The target was an HPt domain-containing protein from Flavobacteriia, with the sequence: MSKAYDLSKVRELSDDDADFIKAMVETFIEEIPMDLEQLAMAVVNDDRGLVHEYAHKIKPTVDMFGLSCLYDVLVLEAWGKSEDEMEINEHFMRVQEELQKAVDQLKEDF

The starting binder was an 83-residue minibinder with the sequence: MPLTEEEKEKLLRVLYRIEDKLKGYFPEEDTAEEIIEKVKEAAEDPDFTLDDAKEIMLEFSEYAKNPERFEKLIERFINALKK

Predicted structure:
Amino acid sequence: MSKAYDLSKVRELSDDDADFIKAMVETFIEEIPMDLEQLAMAVVNDDRGLVHEYAHKIKPTVDMFGLSCLYDVLVLEAWGKSEDEMEINEHFMRVQEELQKAVDQLKEDF
Amino acid sequence: MPLTEEEKEKLLRVLYRIEDKLKGYFPEEDTAEEIIEKVKEAAEDPDFTLDDAKEIMLEFSEYAKNPERFEKLIERFINALKK
């Protein structure tokens, strides 16, 4: 199974400082599951405001950890601020899968 | 213990790089910019410490969507800078 995350941006941000990298990883592991749960409920409830809010909140972390689902997060964020009637379930499912995989792998690797 | 100029640069670099992340903790995104500007202004003081930076940032906890999560974020990053 390939890695869902890439720490290149975190390492560059921190000048490869191990304590800072650890702080970023610990934050990911603690915050992402809670934010993902809220995003999932917002999608189920068809709550555009909350979909926007939680997609917006996780976006910088998804980008910083190099997750492949960044585009899907951007779609969810934009959909939440719009009245477009596009289906978003596949986008959300990719975000959920990649975030959960990244959390599991970071817990194992750190 | 007063921060060296190099340590102040590192602190500000970290804050600017996580600015977008900070925005997600507040209903008003300008709050993240305000935090960073206050820390930058206070850092002009030669006696400025990392605890001073922490105190400034924690003053904004009352405006956060979830104060406890914001405070934990701040504590984690400040502790990382202390090594």

The site was mostly helical. The target's Leu13, Phe20, Ala23, Met24, Pro60 and Met64 offered nonpolar surface, accompanied by acidic residues (including Asp15, Asp17, Asp19, Glu26, Glu30, Glu31 and Asp35) and by His56 and Lys57. The binder met this surface mainly through its first and fourth helices.

All structures and effects on binding described here were predicted by computation, and none was measured. Each mutant carried one or more replacements in the binder and was compared with the design it was made from, the best so far, called the incumbent.

## Mutant 1: positions 20, 25 and 69

Asp20→Phe, Tyr25→Arg and Arg69→Lys together lowered predicted affinity. In the starting binder, Asp20 and Tyr25 of helix 1 lay against the target's Pro60 and Lys57, respectively, while Arg69 of helix 4 formed salt bridges with target Glu31 and Asp35. The mutant could not be placed reliably, so its contacts were unknown. Repulsion between the new arginine and target Lys57 was one possible cause.

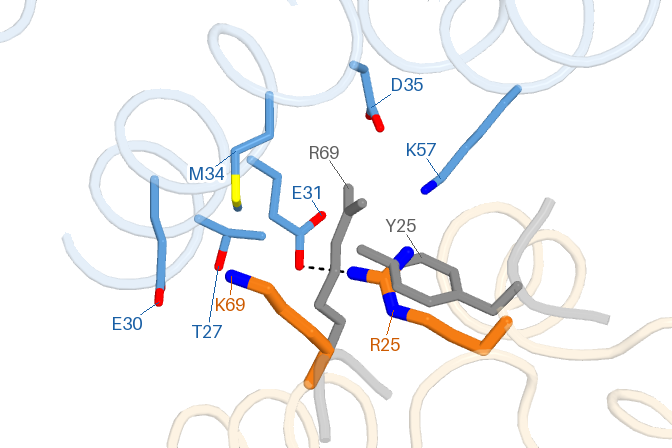
Arg69→Lys and Tyr25→Arg, with old side chains in gray, new ones in orange, and target residues, including Glu31, Asp35 and Lys57, in blue. Dashes in these pictures mark polar contacts in a single prediction; some don't hold up in repeat predictions, and the text doesn't count them.

## Mutant 2: positions 29, 77 and 80

The combination of Glu29→Arg, Phe77→Pro and Ala80→Glu scored below the starting design. Binder Glu29 had hydrogen-bonded to target His56, Phe77 had rested on target Phe20, Ala23 and Met24, and Ala80 had touched target Asp19. No dependable complex emerged. Each replacement was suspect: arginine reversed a charge, proline tends to break helices, and glutamate could have brought like charges together.

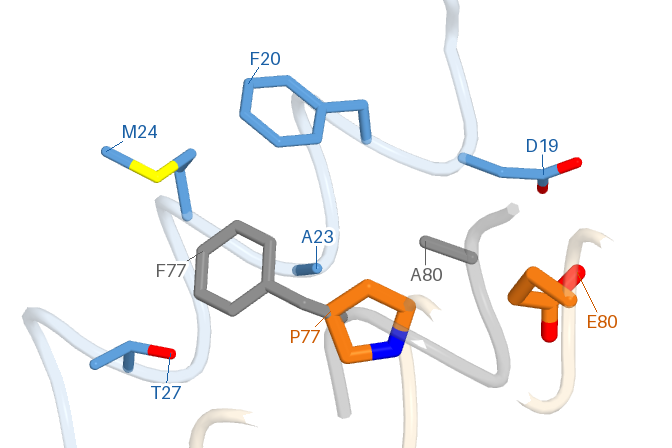
Phe77→Pro and Ala80→Glu superimposed on the earlier design's pose, with target Asp19, Phe20, Ala23 and Met24.

## Mutant 3: positions 18, 24 and 80

With Ile18→Met, Gly24→Trp and Ala80→Asn, computed binding went down. In the incumbent, Ile18 had no persistent partner on the target, Gly24 only grazed target Lys57, and Ala80 met target Asp19. Enlarging the small glycine and alanine may have crowded the interface, but the mutant's position was too uncertain to confirm this.

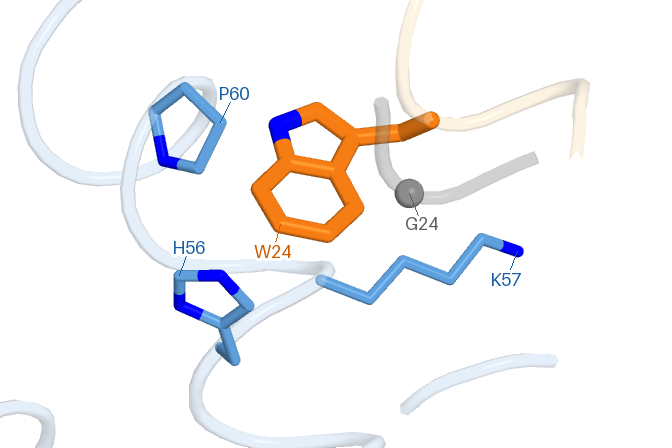
Gly24→Trp with the target's His56, Lys57 and Pro60.

## Mutant 4: position 25

Tyr25→Gln alone was disfavored by the calculation. The binder's tyrosine had leaned on target Lys57, and without it no binding arrangement was predicted with confidence. An aromatic ring offers a broad face to the hydrocarbon stem of lysine, which the smaller, flexible glutamine probably could not reproduce.

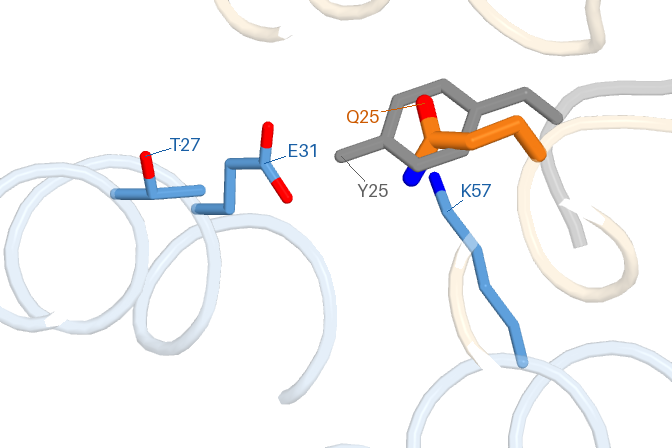
Tyr25→Gln with the target's Thr27, Glu31 and Lys57.

## Mutant 5: position 80

After Ala80→Leu, predicted affinity fell. The binder's alanine, near the end of helix 4, had sat against target Asp19; the leucine mutant gave no trustworthy model of the complex. Acidic, polar and now hydrophobic replacements at this position had all appeared in lower-ranked designs, suggesting a limit on size, although only leucine had been tested alone.

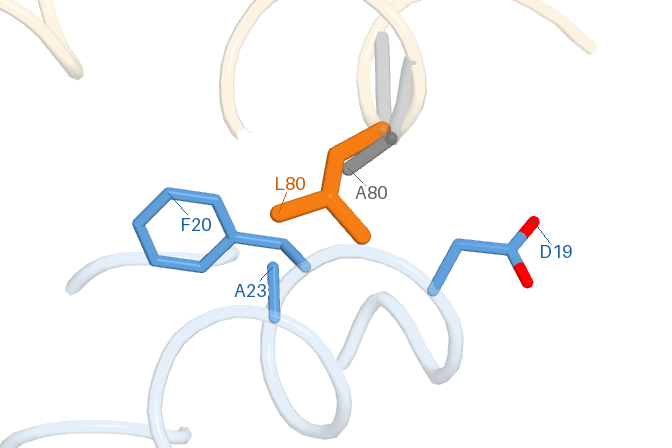
Ala80→Leu overlaid on the earlier design's pose, with target Asp19, Phe20 and Ala23.

## Mutant 6: position 69

Arg69→Gly scored below the incumbent, which was still the starting design. The binder's arginine had paired with target Glu31 and Asp35 and lain along Met34, although it also approached the like-charged Lys57. The mutant's placement was unresolved. The lost attractions presumably outweighed any relief from repulsion, and glycine may also have loosened helix 4.

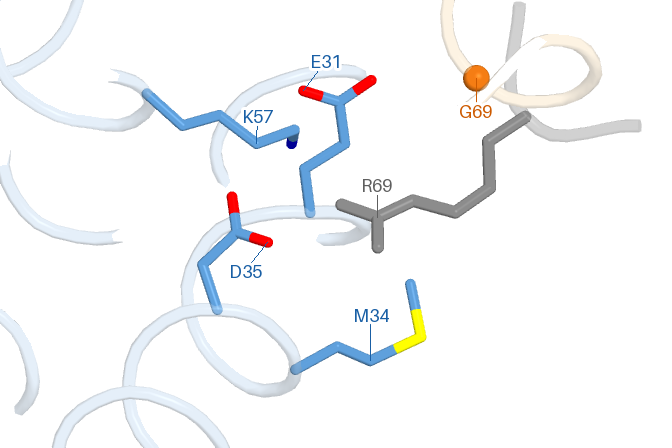
Arg69→Gly with the target's Glu31, Met34, Asp35 and Lys57.

## Mutant 7: position 14

Val14→Ile raised predicted affinity sharply, and this mutant became the incumbent. Like valine, the isoleucine in helix 1 packed against target Phe20. New packing appeared around it, between binder Lys10 and target Asp17, binder Ile18 and target Leu13, and binder Ala80 and target Phe20. One extra carbon seemed to improve the fit against the aromatic ring and help both helices settle onto the target.

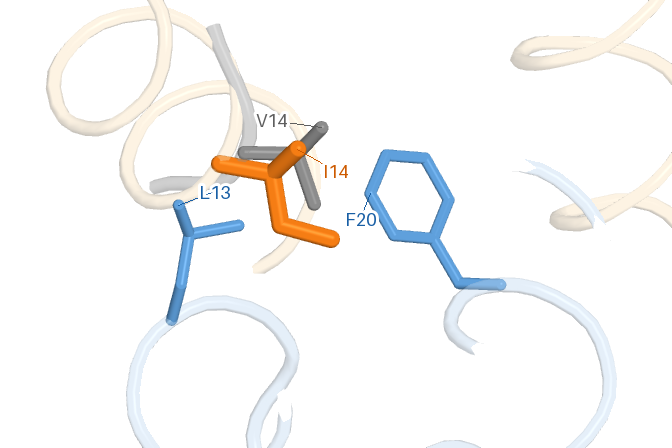
Val14→Ile with the target's Leu13 and Phe20.

## Mutant 8: position 10

With Lys10→Thr, computed binding went down steeply. The lysine had reached from binder helix 1 to Asp17 in a target loop, packing against it and forming a salt bridge. Threonine is short and uncharged, so loss of that pairing was a likely explanation, though the mutant could not be positioned with any certainty.

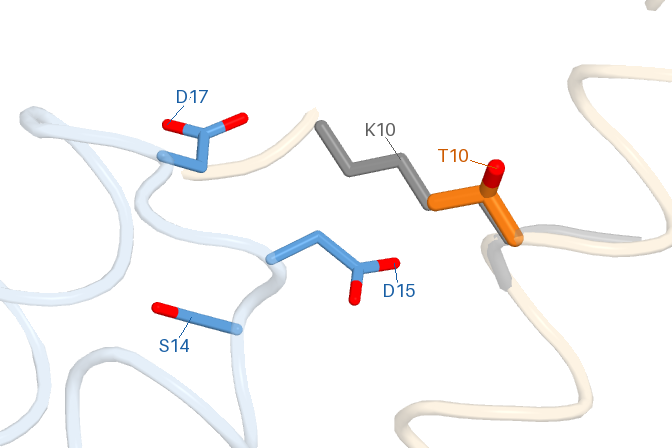
Lys10→Thr laid onto the earlier design's pose, with target Ser14, Asp15 and Asp17.

## Mutant 9: positions 18, 20 and 72

Ile18→Glu, Asp20→Phe and Lys72→Ser were strongly disfavored as a set. Binder Ile18 had contacted target Leu13, Asp20 had touched target Pro60, and Lys72 had formed a salt bridge with target Glu30. No reliable structure of the new complex was obtained. A charge beside nonpolar surface or the lost salt bridge could have been responsible, as could the phenylalanine shared with mutant 1.

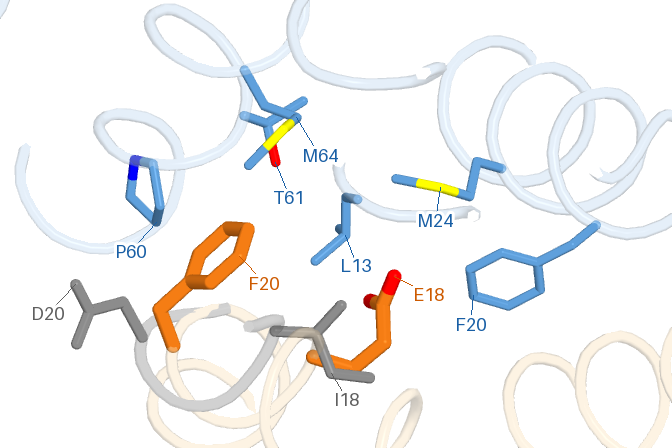
Ile18→Glu and Asp20→Phe with target residues including Leu13, Phe20, Pro60 and Met64.

## Mutant 10: position 77

Phe77→His left predicted affinity about unchanged, and the incumbent stayed. The histidine in helix 4 covered the same target residues as phenylalanine: Phe20, Ala23 and Met24. Elsewhere, binder Lys21 gained contact with target Met64, while binder Lys10 and Tyr25 lost their packing against target Asp17 and Lys57. A smaller, more polar ring apparently served this patch about equally well.

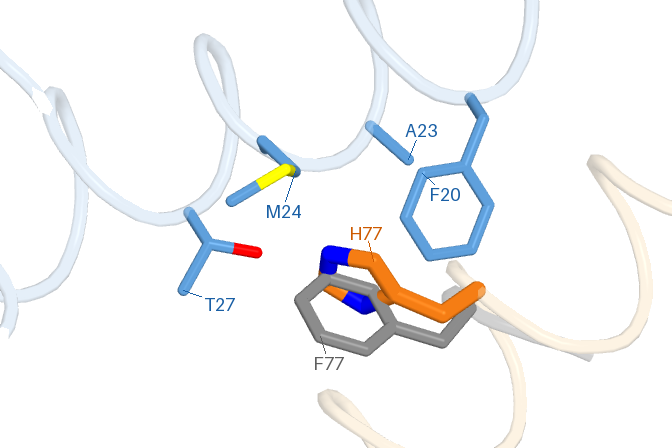
Phe77→His with the target's Phe20, Ala23, Met24 and Thr27.

## Mutant 11: position 80

Ala80→Lys scored far below the incumbent. Alanine had fitted against target Asp19 and Phe20, whereas lysine merely brushed Asp19, Ala23 and Glu26, forming no salt bridge. Binder Arg17 and Ile18 gained some packing, but the salt bridges from binder Lys10 and Arg13 to target Asp17 and Asp15 disappeared. As with leucine, bulk seemed to be the difficulty, and a complementary charge did not compensate.

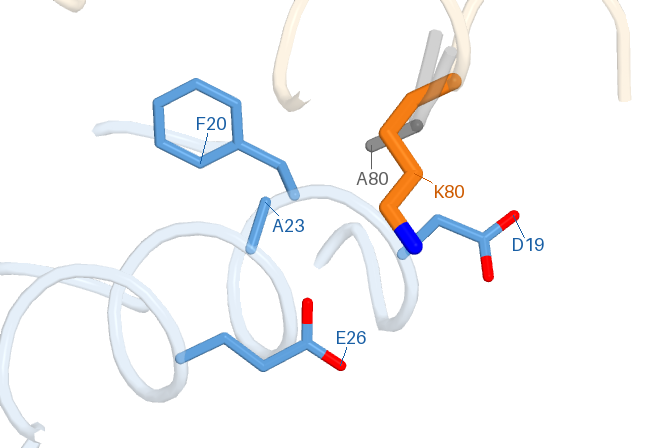
Ala80→Lys with the target's Asp19, Phe20, Ala23 and Glu26.

## Mutant 12: positions 17, 19 and 81

Arg17→Asp, Glu19→Met and Leu81→Met brought a large fall in predicted affinity. Binder Arg17 had hydrogen-bonded to the target backbone at Glu12 and Leu13 and paired with target Asp15. Binder Leu81 had touched target Phe20, while Glu19 had no lasting contact. The mutant's binding mode was undetermined. Placing aspartate near target Asp15 plausibly turned attraction into repulsion, but that replacement was not isolated.

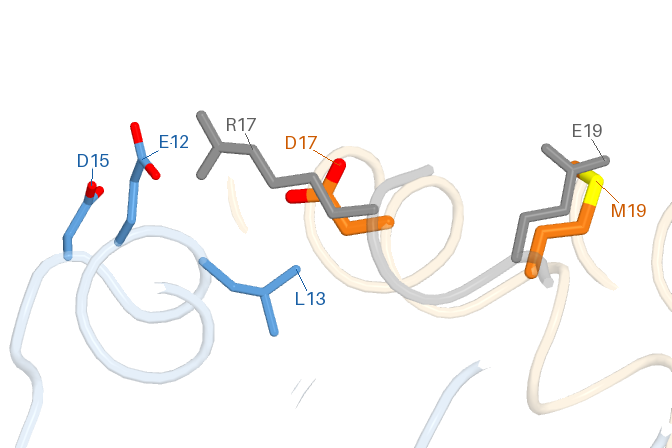
Arg17→Asp and Glu19→Met with the target's Glu12, Leu13 and Asp15.

## Mutant 13: positions 29, 73 and 81

When Glu29→Gln, Leu73→Val and Leu81→Met were combined, computed binding went down markedly. Glutamine in binder helix 2 lost the hydrogen bond to target His56. Valine, like the leucine before it, only skimmed the target, and methionine kept the contact with target Phe20. Binder Lys10 and Tyr25 also lost packing. The missing hydrogen bond may have mattered, although Leu81→Met had now featured in successive large losses.

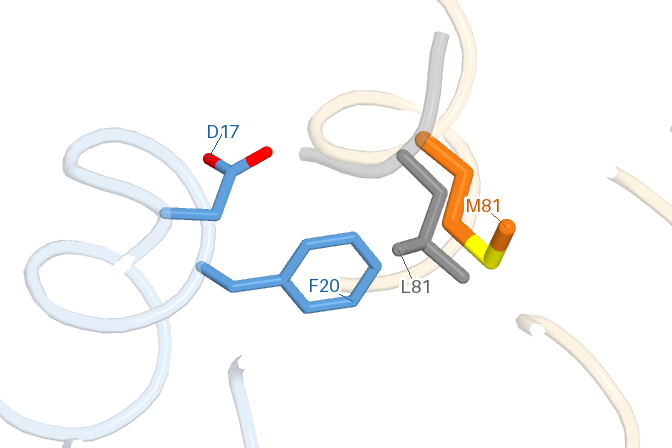
Leu81→Met with the target's Asp17 and Phe20.

## Mutant 14: positions 18, 21 and 77

The mutant carrying Ile18→Leu, Lys21→Phe and Phe77→His scored above the incumbent and succeeded it, retaining Ile14. Where isoleucine had touched only target Leu13, leucine also reached Phe20 and Met64. Binder position 21 exchanged packing against target Pro60 and a hydrogen bond to Thr61 for an aromatic contact with Met64. Binder His77 preserved the earlier packing and hydrogen-bonded to the backbone of target Met24.

Since histidine alone had been neutral, fuller coverage of the nonpolar patch by helix 1 was a reasonable explanation, but no single replacement could be credited.

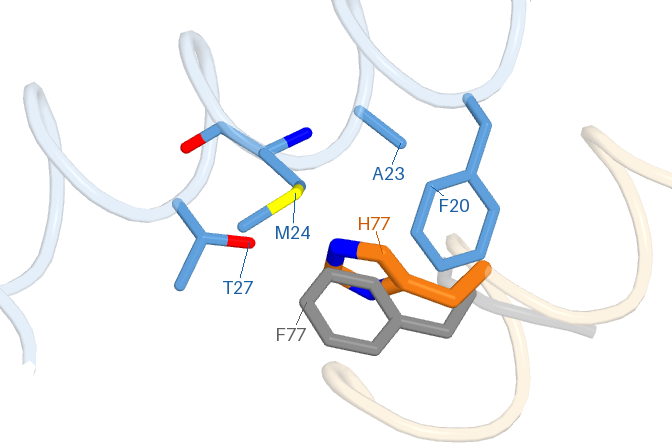
Phe77→His in mutant 14, with the target's Phe20, Ala23, Met24 and Thr27.

## Mutant 15: position 24

Gly24→Trp was heavily disfavored relative to the new incumbent. Glycine had scarcely reached target Lys57, whereas tryptophan pressed against both Lys57 and Tyr54. Binder Phe21 and Lys72 gained packing too, but Leu18 lost target Met64, and Tyr25 lost its packing against target Glu31 and Lys57. The large ring appeared to make its contacts at the expense of more useful ones along helix 1.

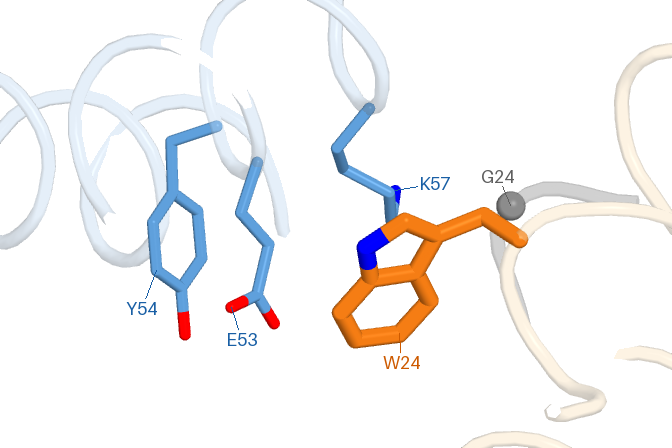
Gly24→Trp with the target's Glu53, Tyr54 and Lys57.

## Mutant 16: positions 18, 47 and 70

Leu18→Asn, Asp47→Asn and Phe70→Tyr scored about level with the incumbent and were not kept. Binder Asn18 gave up leucine's nonpolar contacts but hydrogen-bonded to the backbone of target Leu13. Positions 47 and 70 made no sustained target contact before or after. Binder Ile14 and Lys72 gained packing, while Arg17 and His77 lost hydrogen bonds to target Leu13 and Met24. These changes may have roughly cancelled.

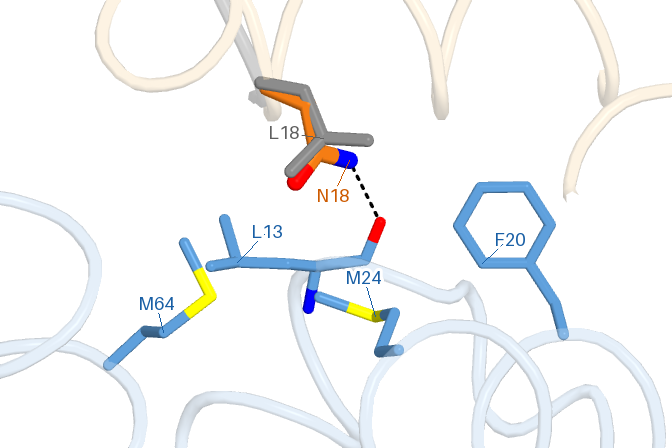
Leu18→Asn with the target's Leu13, Phe20, Met24 and Met64.

## Mutant 17: position 17

With Arg17→Asn, computed binding held roughly steady, and the incumbent was retained. Asparagine kept the packing and backbone hydrogen bond at target Leu13 but lost the links to Glu12 and Asp15. Binder Lys10 and Lys72 gained packing against target Asp15 and Glu30. The arginine's salt bridge therefore seemed dispensable, so any harm from aspartate in mutant 12 more likely came from its negative charge.

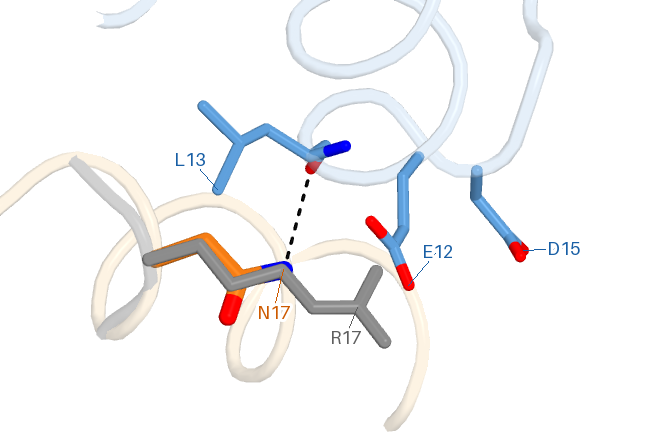
Arg17→Asn with the target's Glu12, Leu13 and Asp15.

## Mutant 18: positions 18, 25 and 81

After Leu18→Phe, Tyr25→Phe and Leu81→Asn, predicted affinity fell substantially. Binder Phe18 kept leucine's partners and added target Met24. However, Phe25, lacking the hydroxyl, lost tyrosine's hydrogen bond to target Glu31, as well as its contact with Lys57, and binder Asn81 hardly reached target Phe20. Binder Arg17 and His77 also lost hydrogen bonds to the target backbone. Crowding at position 18 or the losses at positions 25 and 81 could each have contributed.

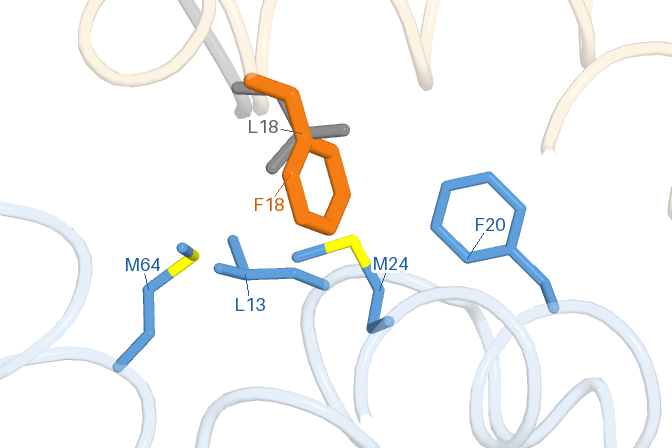
Leu18→Phe with the target's Leu13, Phe20, Met24 and Met64.

## The resulting design and the target's preferences

The best design was mutant 14, which carried Val14→Ile, Ile18→Leu, Lys21→Phe and Phe77→His. It scored far above the starting binder, and its interface was predicted with confidence.

Its sequence was: MPLTEEEKEKLLRILYRLEDFLKGYFPEEDTAEEIIEKVKEAAEDPDFTLDDAKEIMLEFSEYAKNPERFEKLIERHINALKK

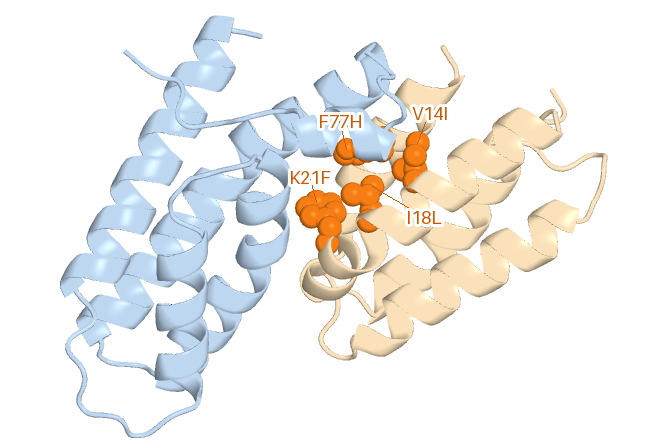
The whole final complex, with the target in pale blue, the binder in pale orange, and side chains that differ from the start as orange spheres.

The predictions favored closely fitted coverage of the target's Leu13, Phe20, Met24 and Met64. Isoleucine at binder position 14 gave the clearest gain. Leu18 and Phe21 were favored as part of a group, although asparagine at 18 was tolerated in one combination. Position 77 accepted either a phenylalanine or a histidine ring, and Leu81 was best retained, on evidence from combined replacements only.

Around this center, the calculation favored long, positive side chains facing the target's acids, most clearly binder Lys10 and Arg69. Binder Lys72 and Arg76 also formed salt bridges, and Glu29 a hydrogen bond, but none was tested alone. Tyrosine was preferred at position 25, while position 17 took arginine or neutral asparagine.

The predictions argued against enlarging binder Ala80, placing tryptophan at position 24, or trading Lys10 or Arg69 for short, neutral residues. Less directly, they also argued against acids at positions 17 and 18 and proline in helix 4. Added bulk was favored where it met the target's nonpolar patch and left the surrounding contacts largely intact.